# Nanobody replacements against a Methanobacterium DUF4258 protein

The target is a DUF4258 domain-containing protein from Methanobacterium.

Target sequence: MTSPIAHALTRLSECNQNQIEIGPHAKDRMEDRNINENLIYDYLVKKDVSGILQQRKNRFKLFYKQDDSRINHDLIIIIDFENSKEKDIKVVTTYEQSVKVRER

Starting nanobody, numbered sequentially rather than by an antibody scheme: QVQLQESGGGLVQAGGSLRLSCVASGRLSDSNAVVWFRQAPGKERKFVAAIIKNKKGYAESVKGRFTISRDNAKNTVHLQMNSLKPEDTAVYYCHSYDSKTDDDYWGKGTQVTVSS

The two are predicted to dock like this:
């Protein structure tokens, strides 16, 4: 029995920025929500995940605690792992979520 | 073959602490993911925490209360569980995944029971 969470964390630990694609839907959502694209790359590549849920076979919801003291919300990044030739990770969407919605 | 053995479980009152250990019988490299899962009666096995290289991850329900760490000299991974709640009651399993061989190993589990 393999662990999808262990696989996801392993692939995240091995990725770099040039292996991450931000999809057009995610870019629209980021613009609407004033989320900087470089922030997404920084979190995926450098930051520890504070929570992780598998939504589908290849899709994961990542929870990140934000470093800015003015932010009382997690940064949520939803990703697909791809079997493409150049990109391993596709960002599906991103948003902020209140810390008291951390259940499941 | 690698065998994983969990220890440190037991009965504890709510608000208390426990420290779980996962000892591997074979050498684990830093490229191995070590993951703690838990399974409450009648429920599916759920992710708790993981460590690989310098990255750590936690389930939302345990963030801030549980800490995972690795002692490479002793070939051991620890899960420090603080501020325990009755809903943390479960059998806790250690799982190791080796990305180089695509092998995975499971321990037999250790019972954690948190009473009110």
């Amino acid at each position: 029995m393999t662990s999808p969470i262990a696989h996801a964390l392993t692939r995240l630990s091995e990725c770099n920025q040039n292996q991450i694609e931000i999809g057009p839907h995610a870019k629209d959502r980021m613009e609407d929500r004033n989320i900087n694209e470089n922030l997404i790359y920084d979190y995926l590549v450098k930051k520890d995940v504070s929570g992780i849920l598998q939504q589908r076979k290849n899709r994961f919801k990542l929870f990140y605690k934000q470093d800015d003291s003015r932010i009382n919300h997690d940064l949520i990044i939803i990703i697909d792992f791809e079997n493409s030739k150049e990109k391993d990770i596709k960002v599906v969407t991103t948003y902020e979520q209140s810390v008291k919605v951390r259940e499941r | 073959q690698v065998q994983l053995q969990e220890s440190g479980g037991g009965l504890v009152q709510a608000g208390g602490s426990l420290r779980l250990s996962c000892v591997a019988s074979g050498r684990l490299s830093d490229s191995n993911a070590v993951v703690w899962f838990r399974q409450a009666p009648g429920k599916e096995r759920k992710f708790v925490a993981a460590i690989i290289k310098n990255k750590k991850g936690y389930a939302e329900s345990v963030k801030g209360r549980f800490t995972i760490s690795r002692d490479n000299a002793k070939n051991t991974v620890h899960l420090q569980m603080n501020s325990l709640k009755p809903e943390d009651t479960a059998v806790y399993y250690c799982h190791s995944y080796d990305s180089k061989t695509d092998d995975d190993y499971w321990g037999k589990g250790t019972q954690v029971t948190v009473s009110s």

All structures and binding effects here are computed predictions, not measurements.

## K55L

The first variant replaces the binder's K55, in CDR2, with leucine. The starting design has no reliable pose, so the lysine has no known partners.

Relative to the start, K55L does not alter the predicted association. The pose remains uncertain, and the starting design stays the current lead.

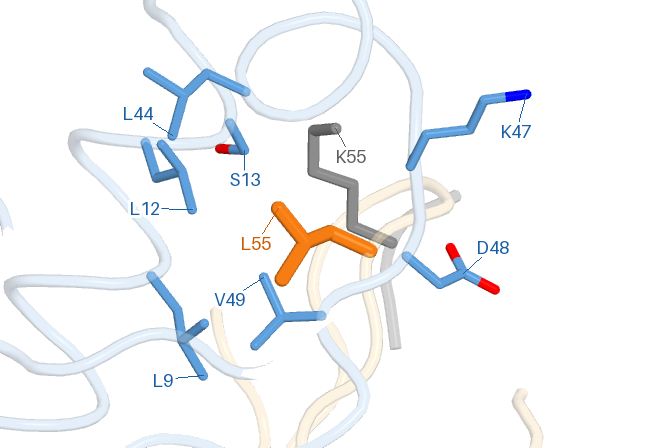
K55L near target L9, L12, S13 and D48, with the old side chain gray, the new one orange and target residues blue. Dashes in these pictures mark polar contacts in a single prediction; the discussion ignores those that don't recur across predictions.

## K53R+K56R+D104E

Two CDR2 lysines become arginines, and an aspartate in CDR3 lengthens to glutamate. None has established contacts yet.

Predicted affinity increases, and this variant becomes the current lead. A defined pose appears: R53 lies against target S13 and E14, hydrogen bonding to the first and forming a salt bridge with the second. R56 makes a salt bridge with target D48 and a backbone bond with V49, while E104 bonds to the backbone of target M1. Charges are unchanged, so extra reach and arginine's broad bonding group may help, though the three replacements share the credit.

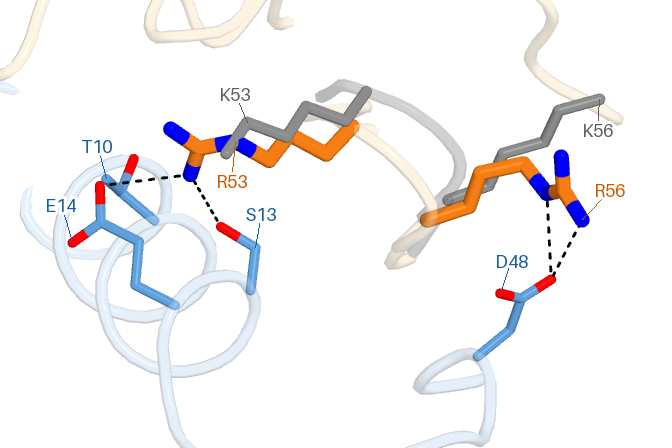
K56R and K53R with target T10, S13, E14 and D48.

## R56L+Y58R

Both positions are in CDR2. R56 pairs with target D48, while Y58 rests on target S50 and shares a backbone hydrogen bond with target I52.

This variant is a drop, expected to bind worse than the current lead. The pose becomes uncertain. Leucine cannot make the salt bridge, which may matter, but the tyrosine disappears at the same time.

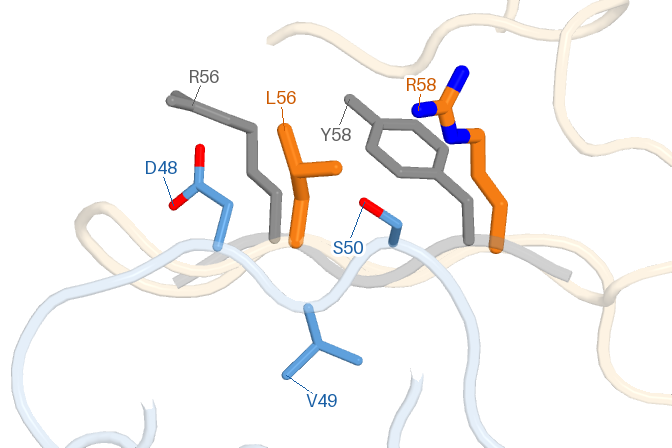
Y58R and R56L beside target D48, V49 and S50.

## A33I

The binder's A33, in CDR1, only grazes target T10. Isoleucine adds a larger, branched hydrocarbon side chain.

The predicted effect is strongly favorable, and A33I joins the current lead. I33 packs against target A6, probably covering helix surface that alanine cannot reach. The gain comes despite two lost packing contacts, binder I52 with target L9 and binder R53 with target E14, although the latter pair keeps its salt bridge.

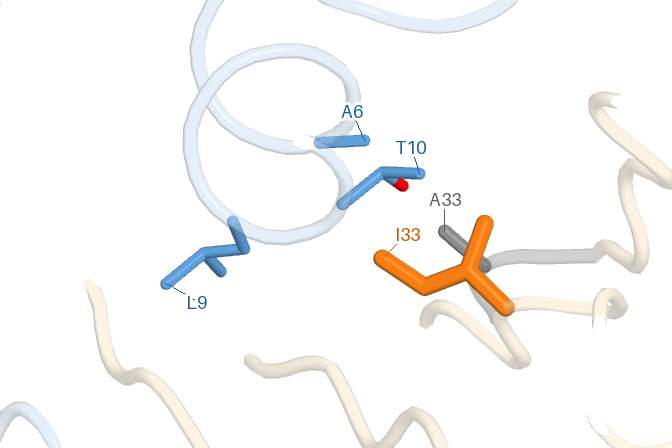
A33I beside target A6, L9 and T10.

## R53K+N54K+R56K

Three CDR2 positions become lysine. R53 bonds to target S13 and E14, N54 brushes target D48, and R56 holds D48 through packing, a backbone bond and a salt bridge.

Relative to the current lead, these replacements greatly weaken the predicted association. K53 finds no steady partner, K54 still only brushes D48, and K56 keeps its packing and backbone bonds but loses the salt bridge. Positive charge alone seems insufficient, though N54K could also contribute.

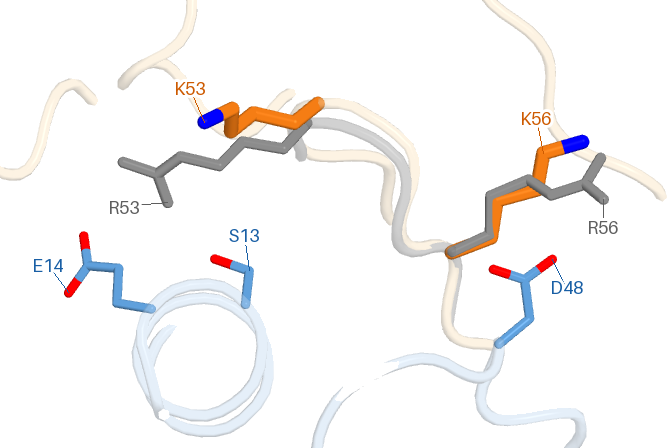
R56K and R53K with target S13, E14 and D48.

## I33L+H95F+Y97Q

The binder's I33 packs against target A6. In CDR3, H95 touches and hydrogen bonds to target T2, and Y97 lies against T2 and H7.

Modelled affinity decreases sharply, and no dependable pose remains. Leucine moves a branch point, phenylalanine cannot make histidine's hydrogen bond, and glutamine gives up an aromatic face. Any of these might loosen the hold on the target's N-terminal region.

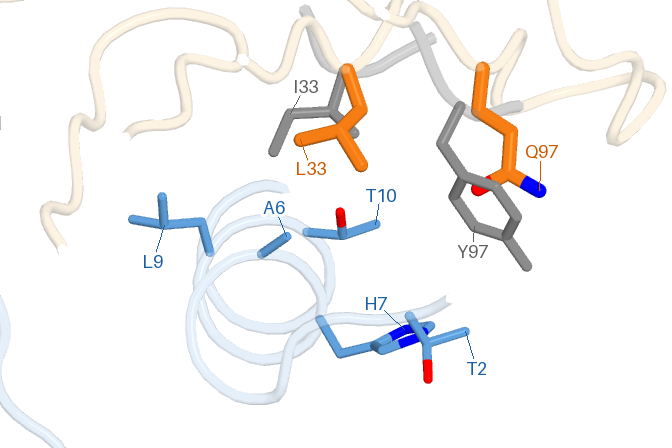
I33L and Y97Q near target T2, A6, H7, L9 and T10.

## G57Y+A59S

These small CDR2 residues make only glancing contacts, G57 with target L9 and V49, and A59 with target I52.

This is another drop, predicted to bind far worse. Y57 packs against target L9 and S13, and S59 skims target S50. Binder I33, V35 and H95 gain contacts, but binder I52 loses its packing on target S13, R53 its bond to S13, and K55 its contact with target L12. The bulky ring may be displacing its neighbors.

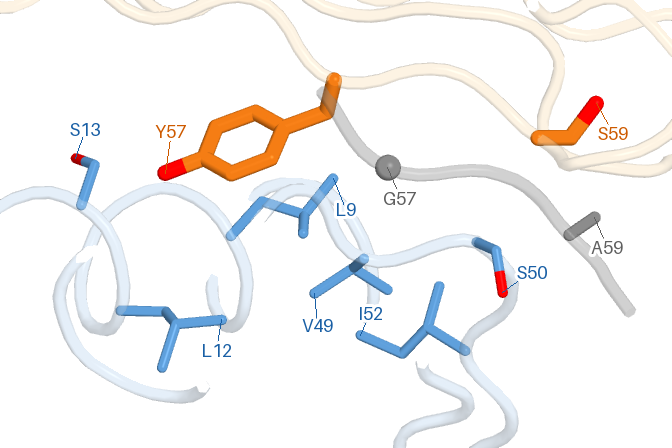
G57Y and A59S among target L9, L12, S13, V49, S50 and I52.

## R53N+S99T+E104Y

R53 bonds to target S13 and E14. In CDR3, S99 lightly touches target T10 and E14, and E104 bonds to the backbone of target M1.

The computed effect is strongly unfavorable, and the pose is no longer trustworthy. Short, neutral asparagine cannot reproduce the salt bridge, and tyrosine removes the carboxylate near the target's N-terminus. Both are plausible costs, inseparable here from S99T.

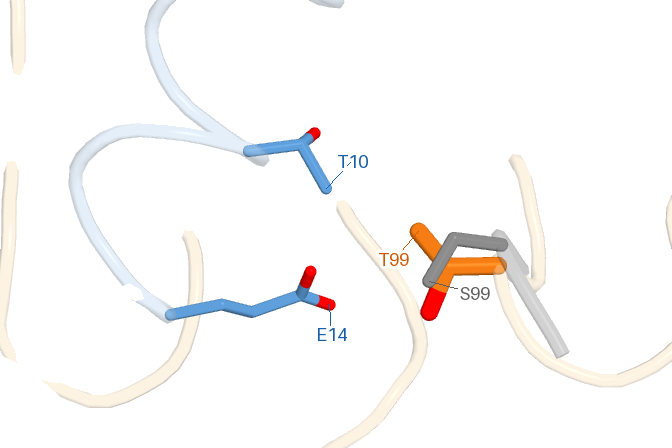
S99T beside target T10 and E14.

## I52P+G57V+Y58E

In CDR2, binder I52 packs against target T10 and S13, and G57 grazes target L9 and V49. Y58 rests on target S50 and makes backbone bonds with target V49 and I52.

Compared with the current lead, the modelled association is much weaker. V57 packs against target L9, V49 and G51, but P52 has no steady contact and E58 loses the backbone pairing. Binder R53 and K55 also lose hydrogen bonds, despite some new packing elsewhere. Proline and valine both restrict the backbone and may distort CDR2.

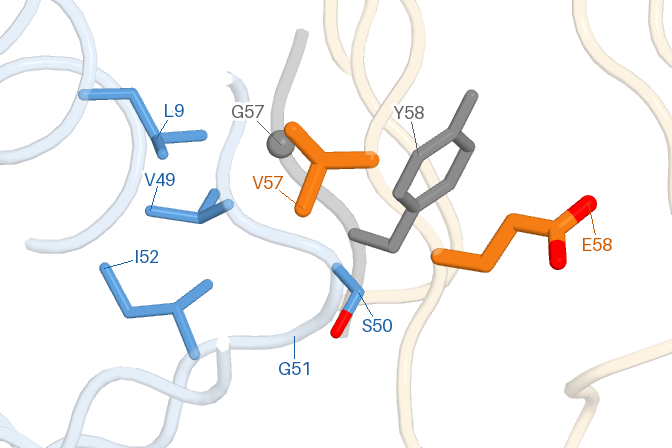
Y58E and G57V near target L9, V49, S50, G51 and I52.

## Y58R

This time only Y58 changes, the binder residue that covers target S50 and pairs with the backbone of target V49 and I52.

Predicted affinity decreases. R58 touches and hydrogen bonds to S50 and keeps the backbone bond with target I52, but loses the one with V49. It also sits near the positive target K65. Repulsion and poorer backbone pairing probably outweigh the new bonds.

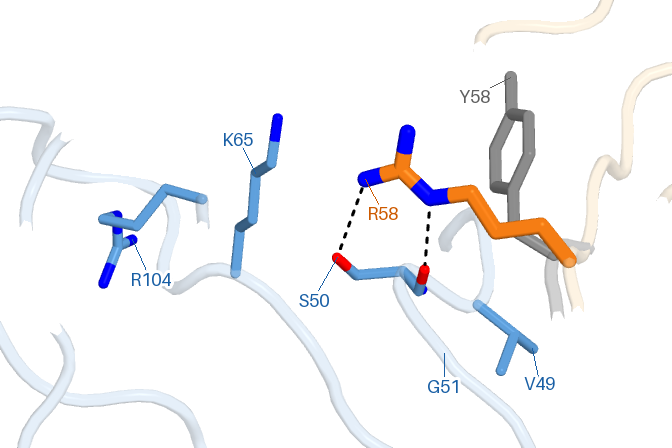
Y58R with target V49, S50, G51, K65 and R104.

## N32V+Y97W

The binder's N32, in CDR1, has no steady contact with the target. Y97 packs against target T2 and H7.

This variant is a keeper, predicted to bind better, and becomes the current lead. W97 retains both contacts and reaches target T10, while V32 still has no stable partner. Binder I52 loses its contact with T10, and binder E60 its backbone bond with target I52. The larger ring is a plausible source of the gain, but an indirect effect of valine cannot be excluded.

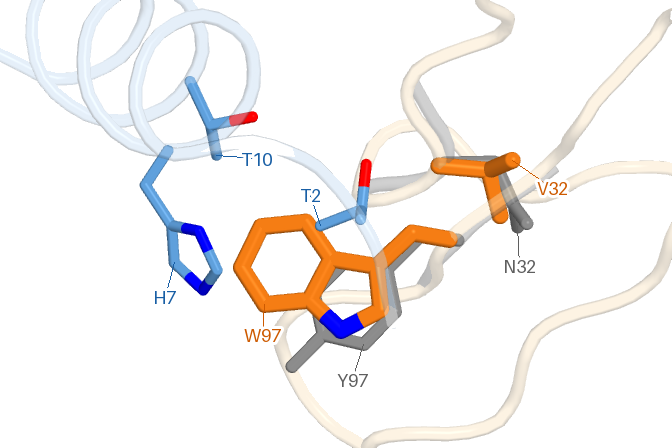
Y97W and N32V with target T2, H7 and T10.

## I52V+K55L

Binder I52 packs against target S13. K55 lies along target L12 and S13 and hydrogen bonds to the backbone of target L44 and K47.

The pair has essentially no predicted effect, so the current lead stands. V52 still touches S13, and binder R53 gains packing there. L55 gives up the hydrogen bonds but packs against target L9, L12, S13 and D48, apparently an even trade.

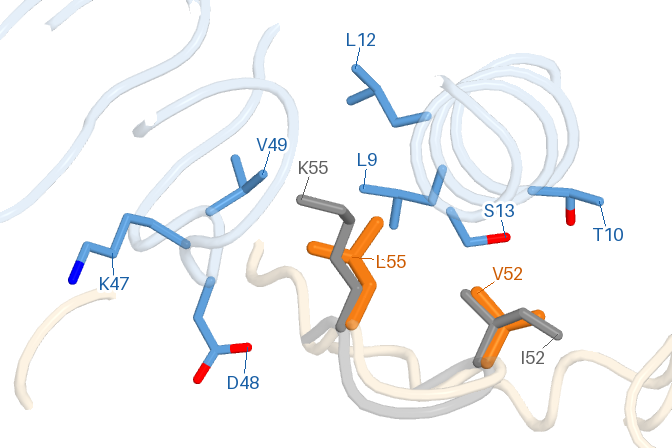
K55L and I52V near target L9, L12, S13, K47 and D48.

## K55L

Here leucine alone replaces the binder's K55, which packs on target L12 and S13 and bonds to the backbone of L44 and K47.

Relative to the current lead, the computed association is about the same, and lysine stays. L55 again touches target L9, L12, S13 and D48. Broader packing seems to offset the lost polar bonds.

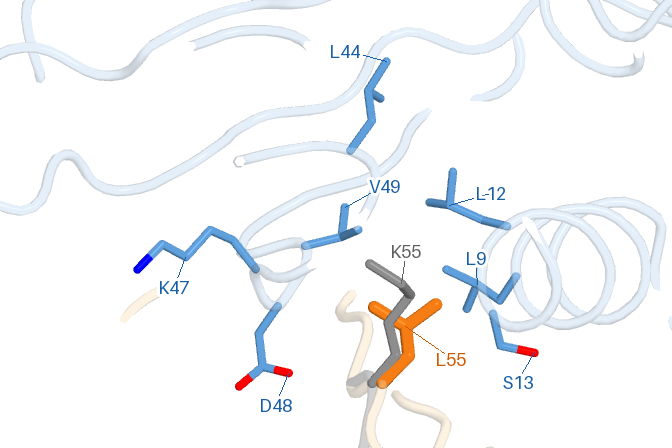
K55L among target L9, L12, S13, L44, K47, D48 and V49.

## R53T+G57I+Y58I

Three CDR2 residues become beta-branched. R53 bonds to target S13 and E14, G57 skims target L9 and V49, and Y58 pairs with the target strand around S50.

Expected affinity falls steeply, and the pose is unresolved. Threonine cannot form the E14 salt bridge, and the adjacent isoleucines may crowd the strand pairing, but the individual costs are unknown.

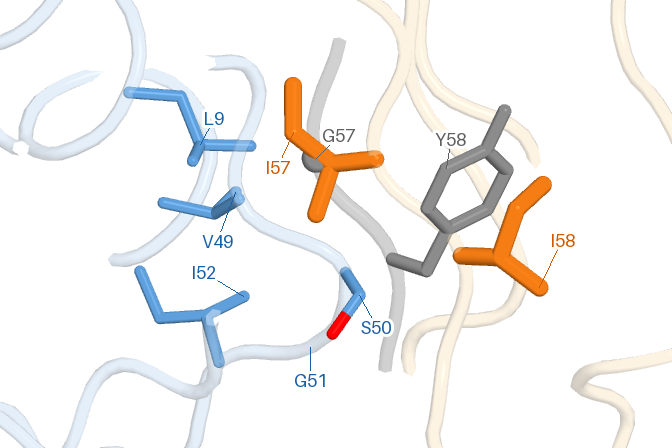
Y58I and G57I near target L9, V49, S50, G51 and I52.

## I52V+G57A

Binder I52, which touches target S13, loses one carbon. G57, in slight contact with target L9 and V49, gains one.

This variant is a drop, modelled to bind far worse. V52 shifts to target L9, and A57 packs against L9 and V49. Binder I33 and F47 gain contacts, but H95 loses its hold on target T2 and binder K63 leaves target F63. Such scattered changes suggest that the whole binder sits differently.

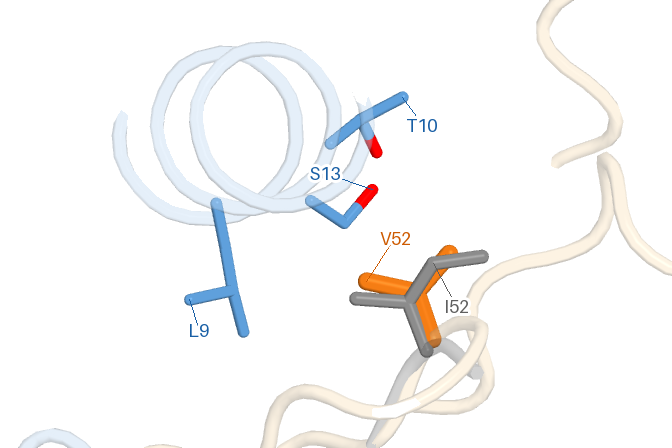
I52V beside target L9, T10 and S13.

## G57S+A59V

The binder's G57 grazes target L9 and V49, and A59 grazes target I52. Both become modestly larger.

The predicted effect is strongly unfavorable. S57 makes the same faint contacts, and V59 has no steady partner. Although some packing appears elsewhere, binder F37 loses target S3, and K55 loses target L12 and its bond to K47. Either replacement may be shifting the fit.

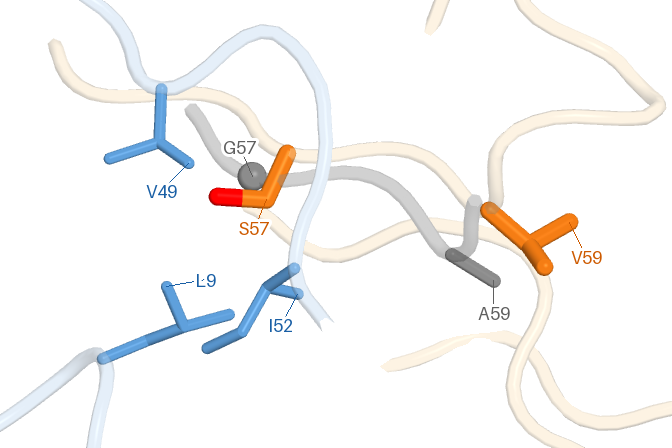
G57S and A59V near target L9, V49 and I52.

## G57A

A single methyl group is added to the binder's G57, next to target L9 and V49.

Against the current lead, G57A greatly weakens the predicted association. Alanine packs on both residues, and binder I33, F47 and I52 gain contacts, yet H95 again loses target T2 and K63 loses target F63. This replacement is enough to account for the result of I52V+G57A. Glycine probably permits a close approach or backbone shape that side chains disrupt, consistent with every variant at this position.

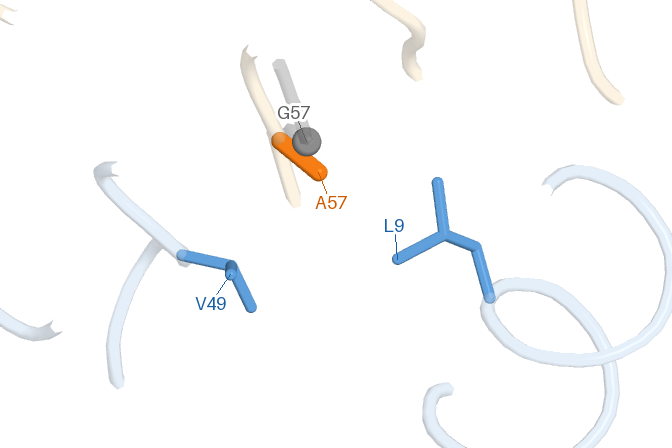
G57A beside target L9 and V49.

## I52V

Binder I52, packed against target S13, is shortened to valine on its own.

Predicted affinity is roughly maintained, and isoleucine stays. V52 only brushes target L9, T10 and S13, while binder R53 gains packing on S13, perhaps compensating.

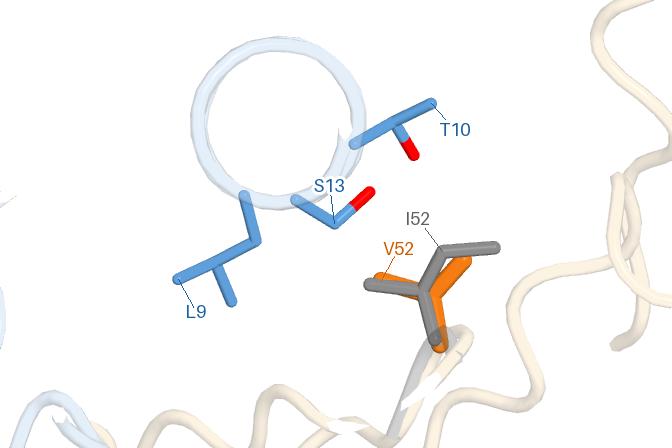
I52V with target L9, T10 and S13.

## What the target wants

The best design carries N32V+A33I+K53R+K56R+Y97W+D104E. It has a confidently modelled interface and is predicted to bind far better than the start.

Final sequence: QVQLQESGGGLVQAGGSLRLSCVASGRLSDSVIVVWFRQAPGKERKFVAAIIRNKRGYAESVKGRFTISRDNAKNTVHLQMNSLKPEDTAVYYCHSWDSKTDDEYWGKGTQVTVSS

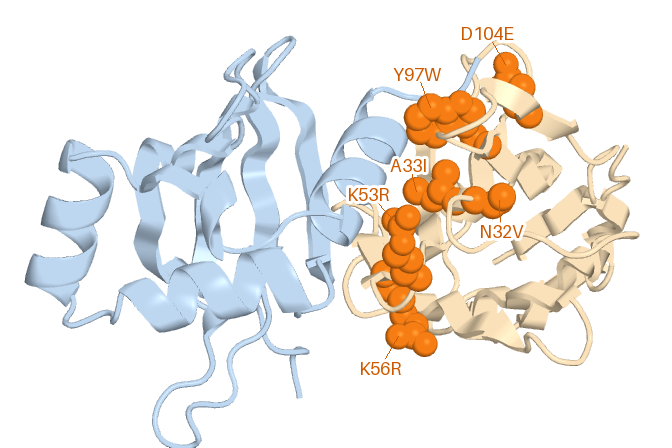
The final complex, with the target pale blue, the binder pale orange and side chains that differ from the start as orange spheres.

Along the target's N-terminal region, the predictions favor isoleucine at binder position 33 against A6, the only gain traced to a single replacement. They also favor a large aromatic at 97 over target T2, H7 and T10, with H95 and E104 bonding to target T2 and M1. Framework F37 and F47 add packing on target S3, I5 and L9.

In CDR2, the predictions favor arginines at 53 and 56 for target E14 and D48, glycine at 57, and tyrosine at 58 along the target strand. Nearby, framework E60 packs on target L53 and F63, and binder K63 forms a salt bridge with target D74. There is some freedom at 52, which accepts isoleucine or valine, and at 55, which accepts lysine or leucine.

The predictions argue against even a small side chain at 57 and against arginine at 58, near target K65. Losing either CDR2 arginine also looks risky, though neither is tested alone. Extra local packing appears to be a poor bargain when it unsettles the contacts elsewhere.